Fitting a nanobody to a secreted protein from Halobacteria

This site on a secreted halobacterial protein poses a problem of mixed chemistry. Its loops and strands place oily side chains beside acidic ones, so a binder must cover nonpolar surface without stranding a charge away from water. The structures, and every gain, loss or tie described here, are computational estimates rather than measurements.

Target sequence: MKRRNVLRVIGSTVAASLAGCTDASNSNAQSGSGVNIKTTKSVLEKYQSSQKALDDGYQNLDVCIDKLGKPFVNPEFTELSYDQPQVLFYQKTTSGELELAGAEWFVPAESTDEPPELFGEEDRMTLKGPMEGHYPDQPRHYGLHGWLFSENPNGQFAKFNPNITC

Starting nanobody: QVKLQQSGGGLVQPGGSLRLSCAASESIASVLALGWYRQAPGNQRELVATILYDDTTNYADSVKGRFTISRDNAKNTVYLQMNNLEPGDTAVYYCNLLRILRYYNLDRYWGQGTQVTVSS

The predicted pose of the binder on its target:
């Protein structure tokens, strides 16, 4: 039976992935993190507090994107790690508080020849891409959205969660 | 550096209208977001409206149905049309430009501020 693990390591550089990215699949996969989804969710539970995310270097973009929510991005996370999603997605409750809904991991396409993987053998997910950036300075990248803290009728790892509205 | 030059504003009676403008020194066509914020004396700056690169808009609840954000990419200008103004709308209004640079560094730029005063 698997157990919770404690988060240890942090990198650098801000990133954002916005609605409108076009997915492309690659047949060659690399092993990613060996840490499963359950443990990943447990490690990221601290970010139910958006203040803890700010304290850890996430920056509030102060925007809301329909079906994604309110992104907080961490410029320090430059490498793929299960415990260092570059983006956290929040939604505003009716009381005005922020509630964690999901996360996004990504790497620039230039940093790898193969789509990277996350979540270990049993839960393995291949990052989608390479996809073009939507704005002029956004580089090509591989990405994975994980709706680990909200229900998503389209699936836990679908790009969009229609339950998230602005 | 992007410079944001604001115009519009002034004194208006309750129920009146104003249009704020914010001209950018560089292209706004592909920036992530443009927004309007306001700050009344003694309060924190609050978000009023945003318009994203895909023209999706969002508004604070207090202004929905009365305010409209829009942009003209040919003029590099973002606007805030404010209708049915109330004394509670009295504040200094700031435009904001959010850009993401290579490797995802965030760039934020602020306009100089424009006073809006709603009083009888």
């Amino acid at each position: 039976m698997k157990r919770r693990n404690v988060l240890r390591v942090i990198g650098s550089t801000v990133a954002a992935s916005l609605a409108g990215c076009t997915d492309a699949s690659n047949s060659n996969a690399q092993s990613g993190s060996g840490v499963n989804i359950k443990t990943t969710k447990s490690v990221l539970e601290k970010y139910q507090s958006s203040q803890k995310a700010l304290d850890d270097g996430y920056q509030n973009l102060d925007v809301c994107i329909d079906k994604l929510g309110k992104p907080f991005v961490n410029p320090e996370f430059t490498e793929l790690s299960y415990d260092q999603p570059q983006v956290l997605f929040y939604q505003k409750t009716t009381s005005g508080e922020l509630e964690l809904a999901g996360a996004e991991w990504f790497v620039p396409a230039e940093s790898t020849d193969e789509p990277p993987e996350l979540f270990g053998e049993e839960d393995r997910m291949t990052l989608k891409g390479p996809m073009e950036g939507h704005y002029p300075d956004q580089p090509r990248h591989y990405g994975l959205h994980g709706w680990l803290f909200s229900e998503n009728p389209n699936g836990q790892f679908a790009k969009f969660n229609p339950n998230i509205t602005c | 550096q992007v410079k944001l030059q604001q115009s519009g504003g002034g004194l208006v009676q309750p129920g009146g209208s104003l249009r704020l403008s914010c001209a950018a020194s560089e292209s706004i066509a592909s920036v992530l977001a443009l927004g309007w914020y306001r700050q009344a004396p003694g309060n924190q700056r609050e978000l009023v409206a945003t318009i994203l690169y895909d023209d999706t808009t969002n508004y604070a609840d207090s202004v929905k149905g009365r305010f409209t954000i829009s942009r003209d990419n040919a003029k590099n200008t973002v606007y805030l049309q404010m209708n049915n103004l109330e004394p509670g709308d009295t504040a200094v209004y700031y435009c904001n430009l959010l850009r993401i640079l290579r490797y995802y560094n965030l760039d934020r730029y602020w306009g100089q501020g424009t006073q809006v005063t709603v009083s009888s």

Numbering is sequential along each chain, with no antibody scheme. All mutations are in the binder, whose three variable loops are CDR1, CDR2 and CDR3.

1. The combination S30R, T50Y, L52Q and L106M is predicted to be harmful. In CDR2, Y50 gains contact with target V63 and a hydrogen bond to the target C64 backbone, but polar Q52 gives up leucine's packing on V63. M106 in CDR3 loses target V73, and binder Y37 stops packing against target D62. These losses may outweigh the gains.

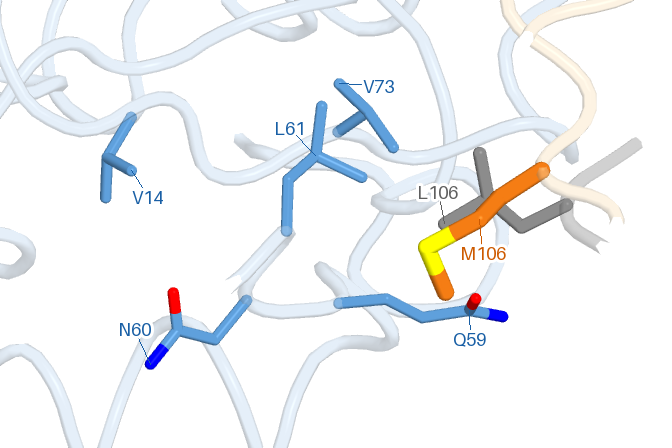
L106M near target Q59, L61 and V73, with the old side chain gray, the new one orange and target residues blue. The close-ups each come from a single predicted structure, whose polar contacts are dashed; the text counts only contacts that most of the models share.

2. With I100G, L101R, N105D and R108K, all in CDR3, the modelled interface deteriorates sharply. Glycine has no side chain to rest on target Y135, and K108 loses arginine's hydrogen bond to the target L61 backbone. The binder shifts, and either loss could contribute.

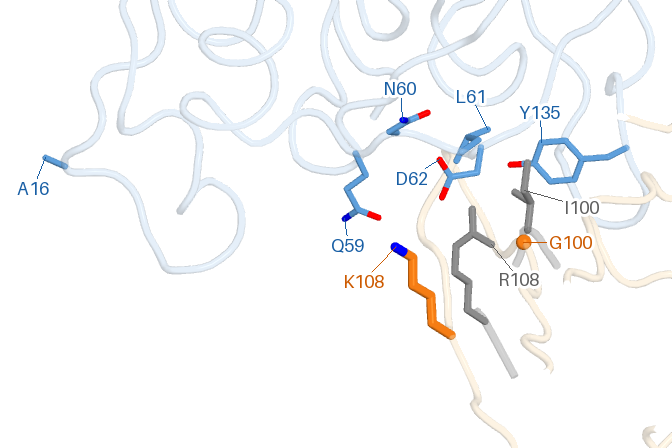
R108K and I100G with target N60, L61, D62 and Y135.

3. N105P alone is inferior by the score. This CDR3 asparagine only grazes target P75, yet replacing it moves the binder. Proline restricts the backbone and lacks an amide hydrogen, so the cost may lie in loop shape.

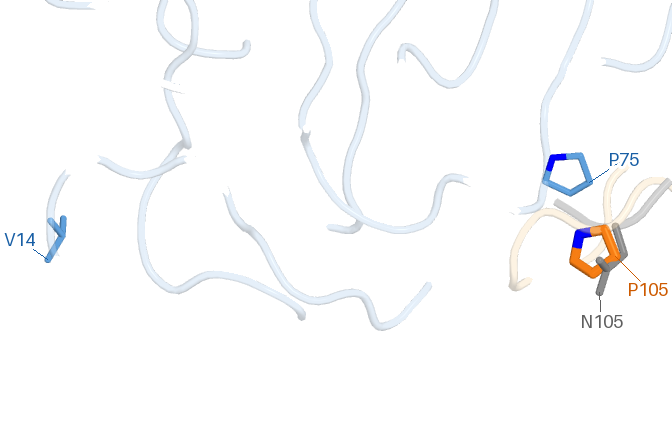
N105P beside target V14 and P75.

4. The CDR3 mutant L98I, I100M, L101R, N105D is predicted to be harmful. M100 keeps target Y135 and adds target L61, but I98 largely withdraws from L61. Neither new charge finds a firm partner, and no single cause can be separated out.

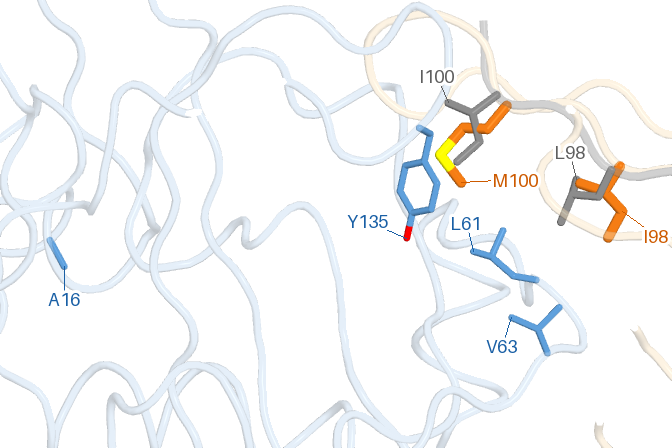
I100M and L98I near target L61, V63 and Y135.

5. With L52I, the modelled interface improves, and this mutant becomes the best design so far. Both CDR2 side chains pack on target V63, but isoleucine branches closer to the backbone, which may explain why the binder settles differently. Binder L47 now meets target D62, binder T50 hydrogen-bonds to that residue's backbone, and binder D61 forms a salt bridge with target K92. Binder R108 loses its hydrogen bond to target L61.

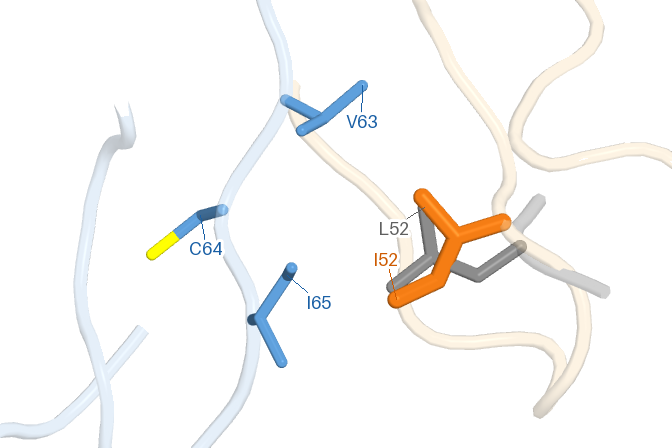
L52I beside target V63, C64 and I65.

6. Together, L32H, N58K, L98H and R102H are far inferior by the score. The original residues pack on target Y135 (L32) and L61 (L98), hydrogen-bond to target D62 and K70 (N58), and pair with target E110 (R102). The mutant cannot be placed reliably on the target, so its contacts are unknown. Polar histidines may be poor substitutes for the two leucines.

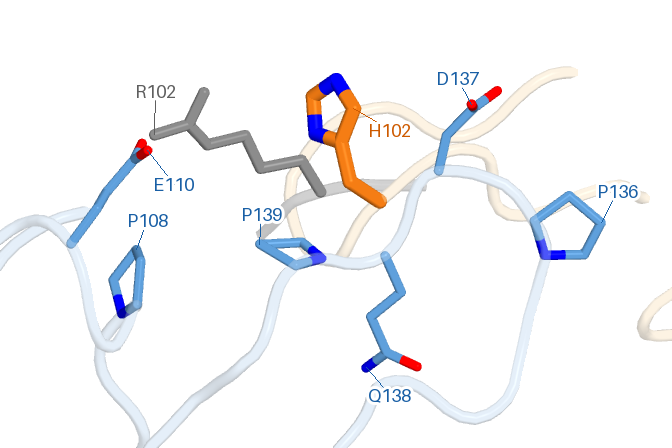
R102H, laid onto the earlier design's pose, near target P108, E110 and D137.

7. A29R is predicted to be harmless but brings no gain, so it is not kept. Neither residue at this CDR1 position makes lasting contact with the target, and the added charge presumably stays in water.

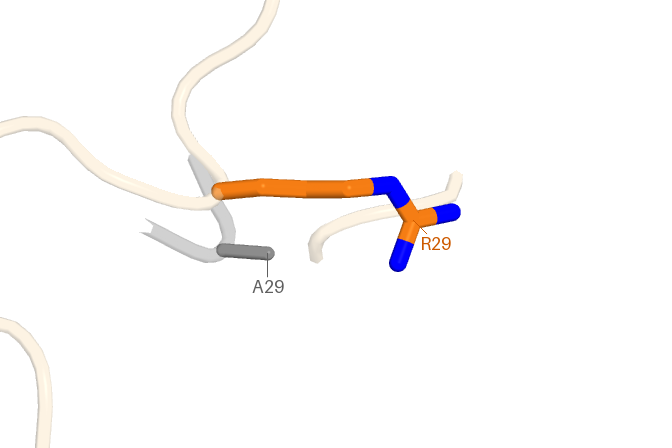
A29R, with no target residue close enough to be drawn.

8. Y104F leaves the modelled interface about as good as before and is set aside. The CDR3 ring still lies against target V73, V87 and F106, and adds Q86. This largely nonpolar patch appears to need no hydroxyl.

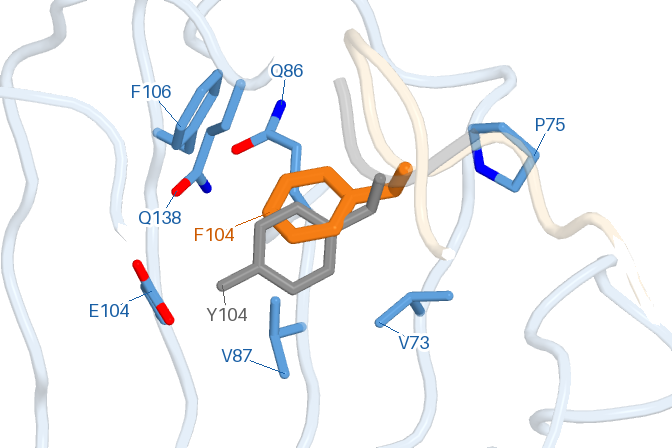
Y104F among target V73, Q86, V87 and F106.

9. The set N58R, Y103F, N105K and R108N is predicted to be very harmful. In CDR2, R58 reaches target C166 but gives up asparagine's hydrogen bonds to target D62 and K70. The contacts gained with L52I, through binder L47, T50 and D61, also disappear. F103 keeps target P108, so the larger arginine at 58 is a plausible, though untested, cause.

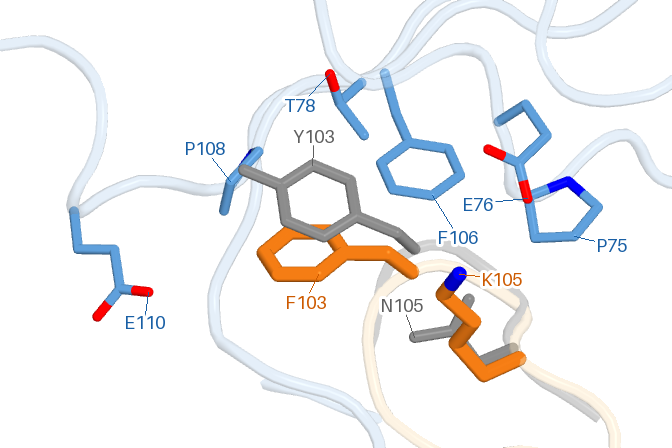
Y103F and N105K near target P75, T78 and P108.

10. The modelled interface deteriorates with I100F. The ring retains target Y135 and adds Q138, but binder Y104 loses target V73 and V87, and binder L106 loses target Q59. Extra bulk at one point of CDR3 seems to dislodge its neighbors.

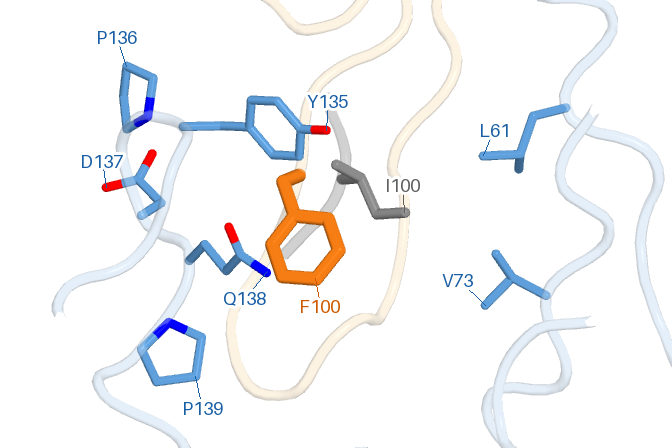
I100F among target L61, V73, Y135 and Q138.

11. I52T is level by the score and is not adopted. Threonine still packs on target V63, while binder R99 gains a salt bridge to target D137. Threonine shares isoleucine's early branch, suggesting that shape matters more here than oiliness.

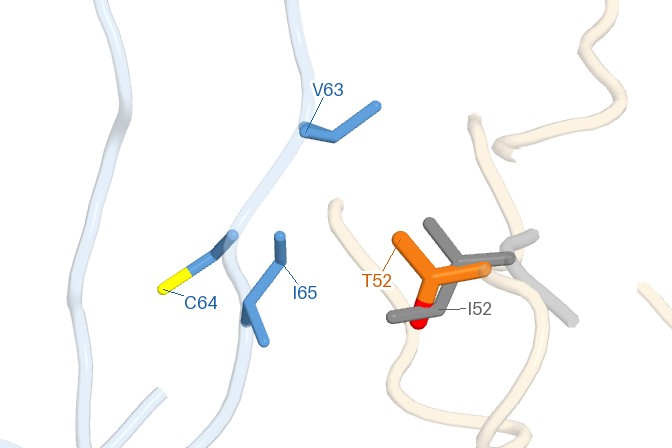
I52T next to target V63, C64 and I65.

12. L32F is predicted to be helpful and joins L52I in the best design so far. In CDR1, leucine packs only on target Y135, whereas phenylalanine spans L61, V63 and Y135, plausibly tying two target loops into one nonpolar contact. Binder I100 takes over from L98 against target L61. Binder N58 gains a hydrogen bond to the target C64 backbone, and binder R99 pairs with target D137.

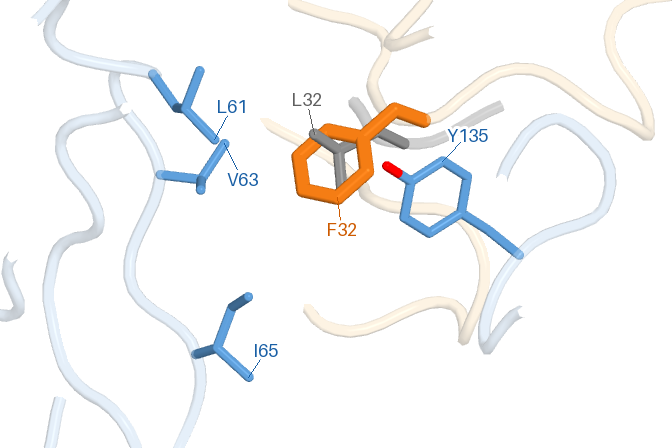
L32F with target L61, V63, I65 and Y135.

13. Y104F, now alongside F32, is predicted to be harmless, and again is not kept. Packing on target V73, Q86, V87 and F106 survives, while a hydrogen bond to target E104 is lost. That bond may be worth little more than the bonds to water it replaces.

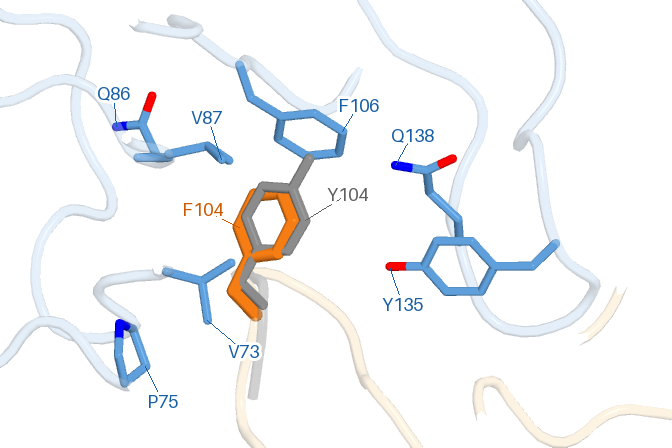
Y104F against target V73, Q86, V87 and F106.

14. The mutant S30N, R102P, Y103G, Y104F is superior by the score, and all four mutations are carried forward. In CDR3, P102 abandons the salt bridge to target E110, and G103 gives up packing on target T78 and P108. N30 and F104 keep their predecessors' packing, and binder Y53 gains target P136. The contacts do not readily explain the gain. Proline followed by glycine may favor a useful turn, but neither is tested alone.

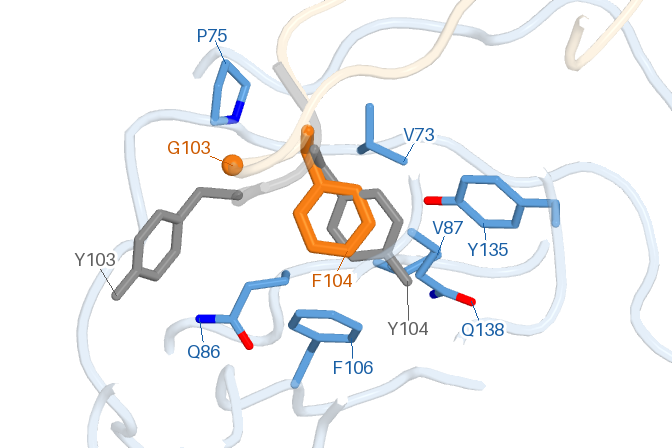
Y104F and Y103G near target V73, P75, V87 and F106.

15. With Y53F the modelled interface holds steady, and tyrosine stays. Either CDR2 ring packs on target Y135 and P136, so the hydroxyl seems dispensable. A new hydrogen bond from binder R108 to the target N60 backbone brings no clear benefit.

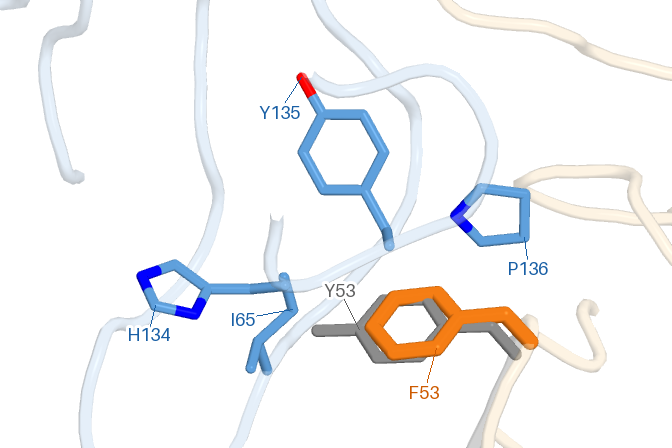
Y53F beside target H134, Y135 and P136.

16. I100L ties by the score and is not retained. Both CDR3 side chains contact target L61 and Y135, suggesting that at this size the branch position matters little.

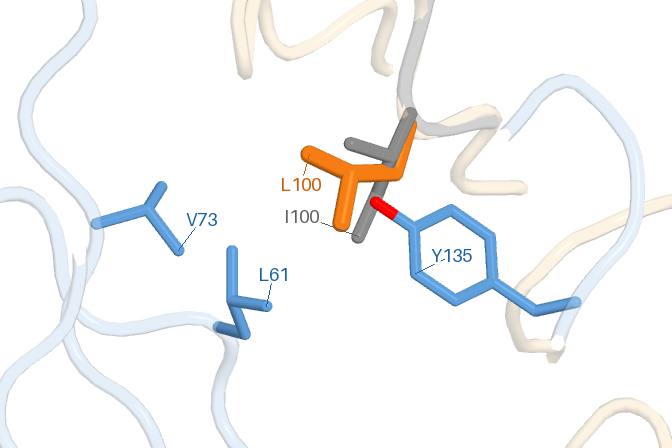
I100L near target L61, V73 and Y135.

The best design overall is mutant 14, which carries S30N, L32F, L52I, R102P, Y103G and Y104F. It is far superior to the start by the score, and its interface is predicted with confidence.

Final nanobody: QVKLQQSGGGLVQPGGSLRLSCAASESIANVFALGWYRQAPGNQRELVATIIYDDTTNYADSVKGRFTISRDNAKNTVYLQMNNLEPGDTAVYYCNLLRILPGFNLDRYWGQGTQVTVSS

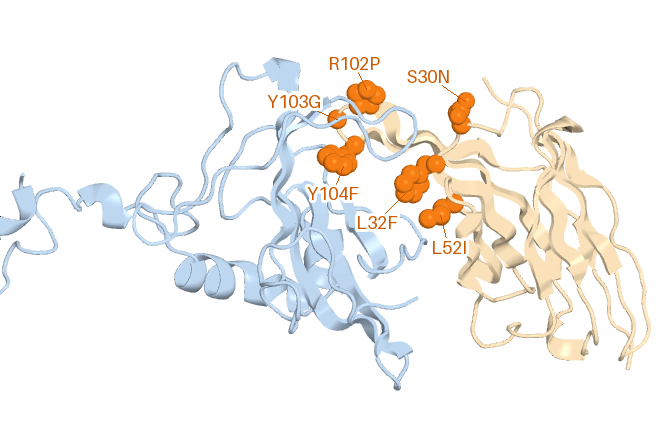
The final complex, with the target pale blue, the binder pale orange and side chains that differ from the start as orange spheres.

The predictions favor a binder that covers two nonpolar patches. The first, target L61, V63 and Y135, is best served by phenylalanine at binder position 32, isoleucine or leucine at 100, and isoleucine or threonine at 52, with an aromatic ring at 53 against target Y135 and P136. The second, around target V73, V87 and F106, accepts phenylalanine or tyrosine at 104, with binder L106 alongside.

Polar contacts border this packing in the favored model: binder Y37 and R108 meet target D62, binder N58 bonds to the target C64 backbone, and binder D61 and R99 pair with target K92 and D137. The salt bridge to target E110 appears expendable when 102 and 103 become proline and glycine. The predictions argue against phenylalanine at 100 and proline at 105. They also discourage glycine at 100, long basic side chains at 58 and replacement of L98 or R108, although that evidence comes only from combined mutations.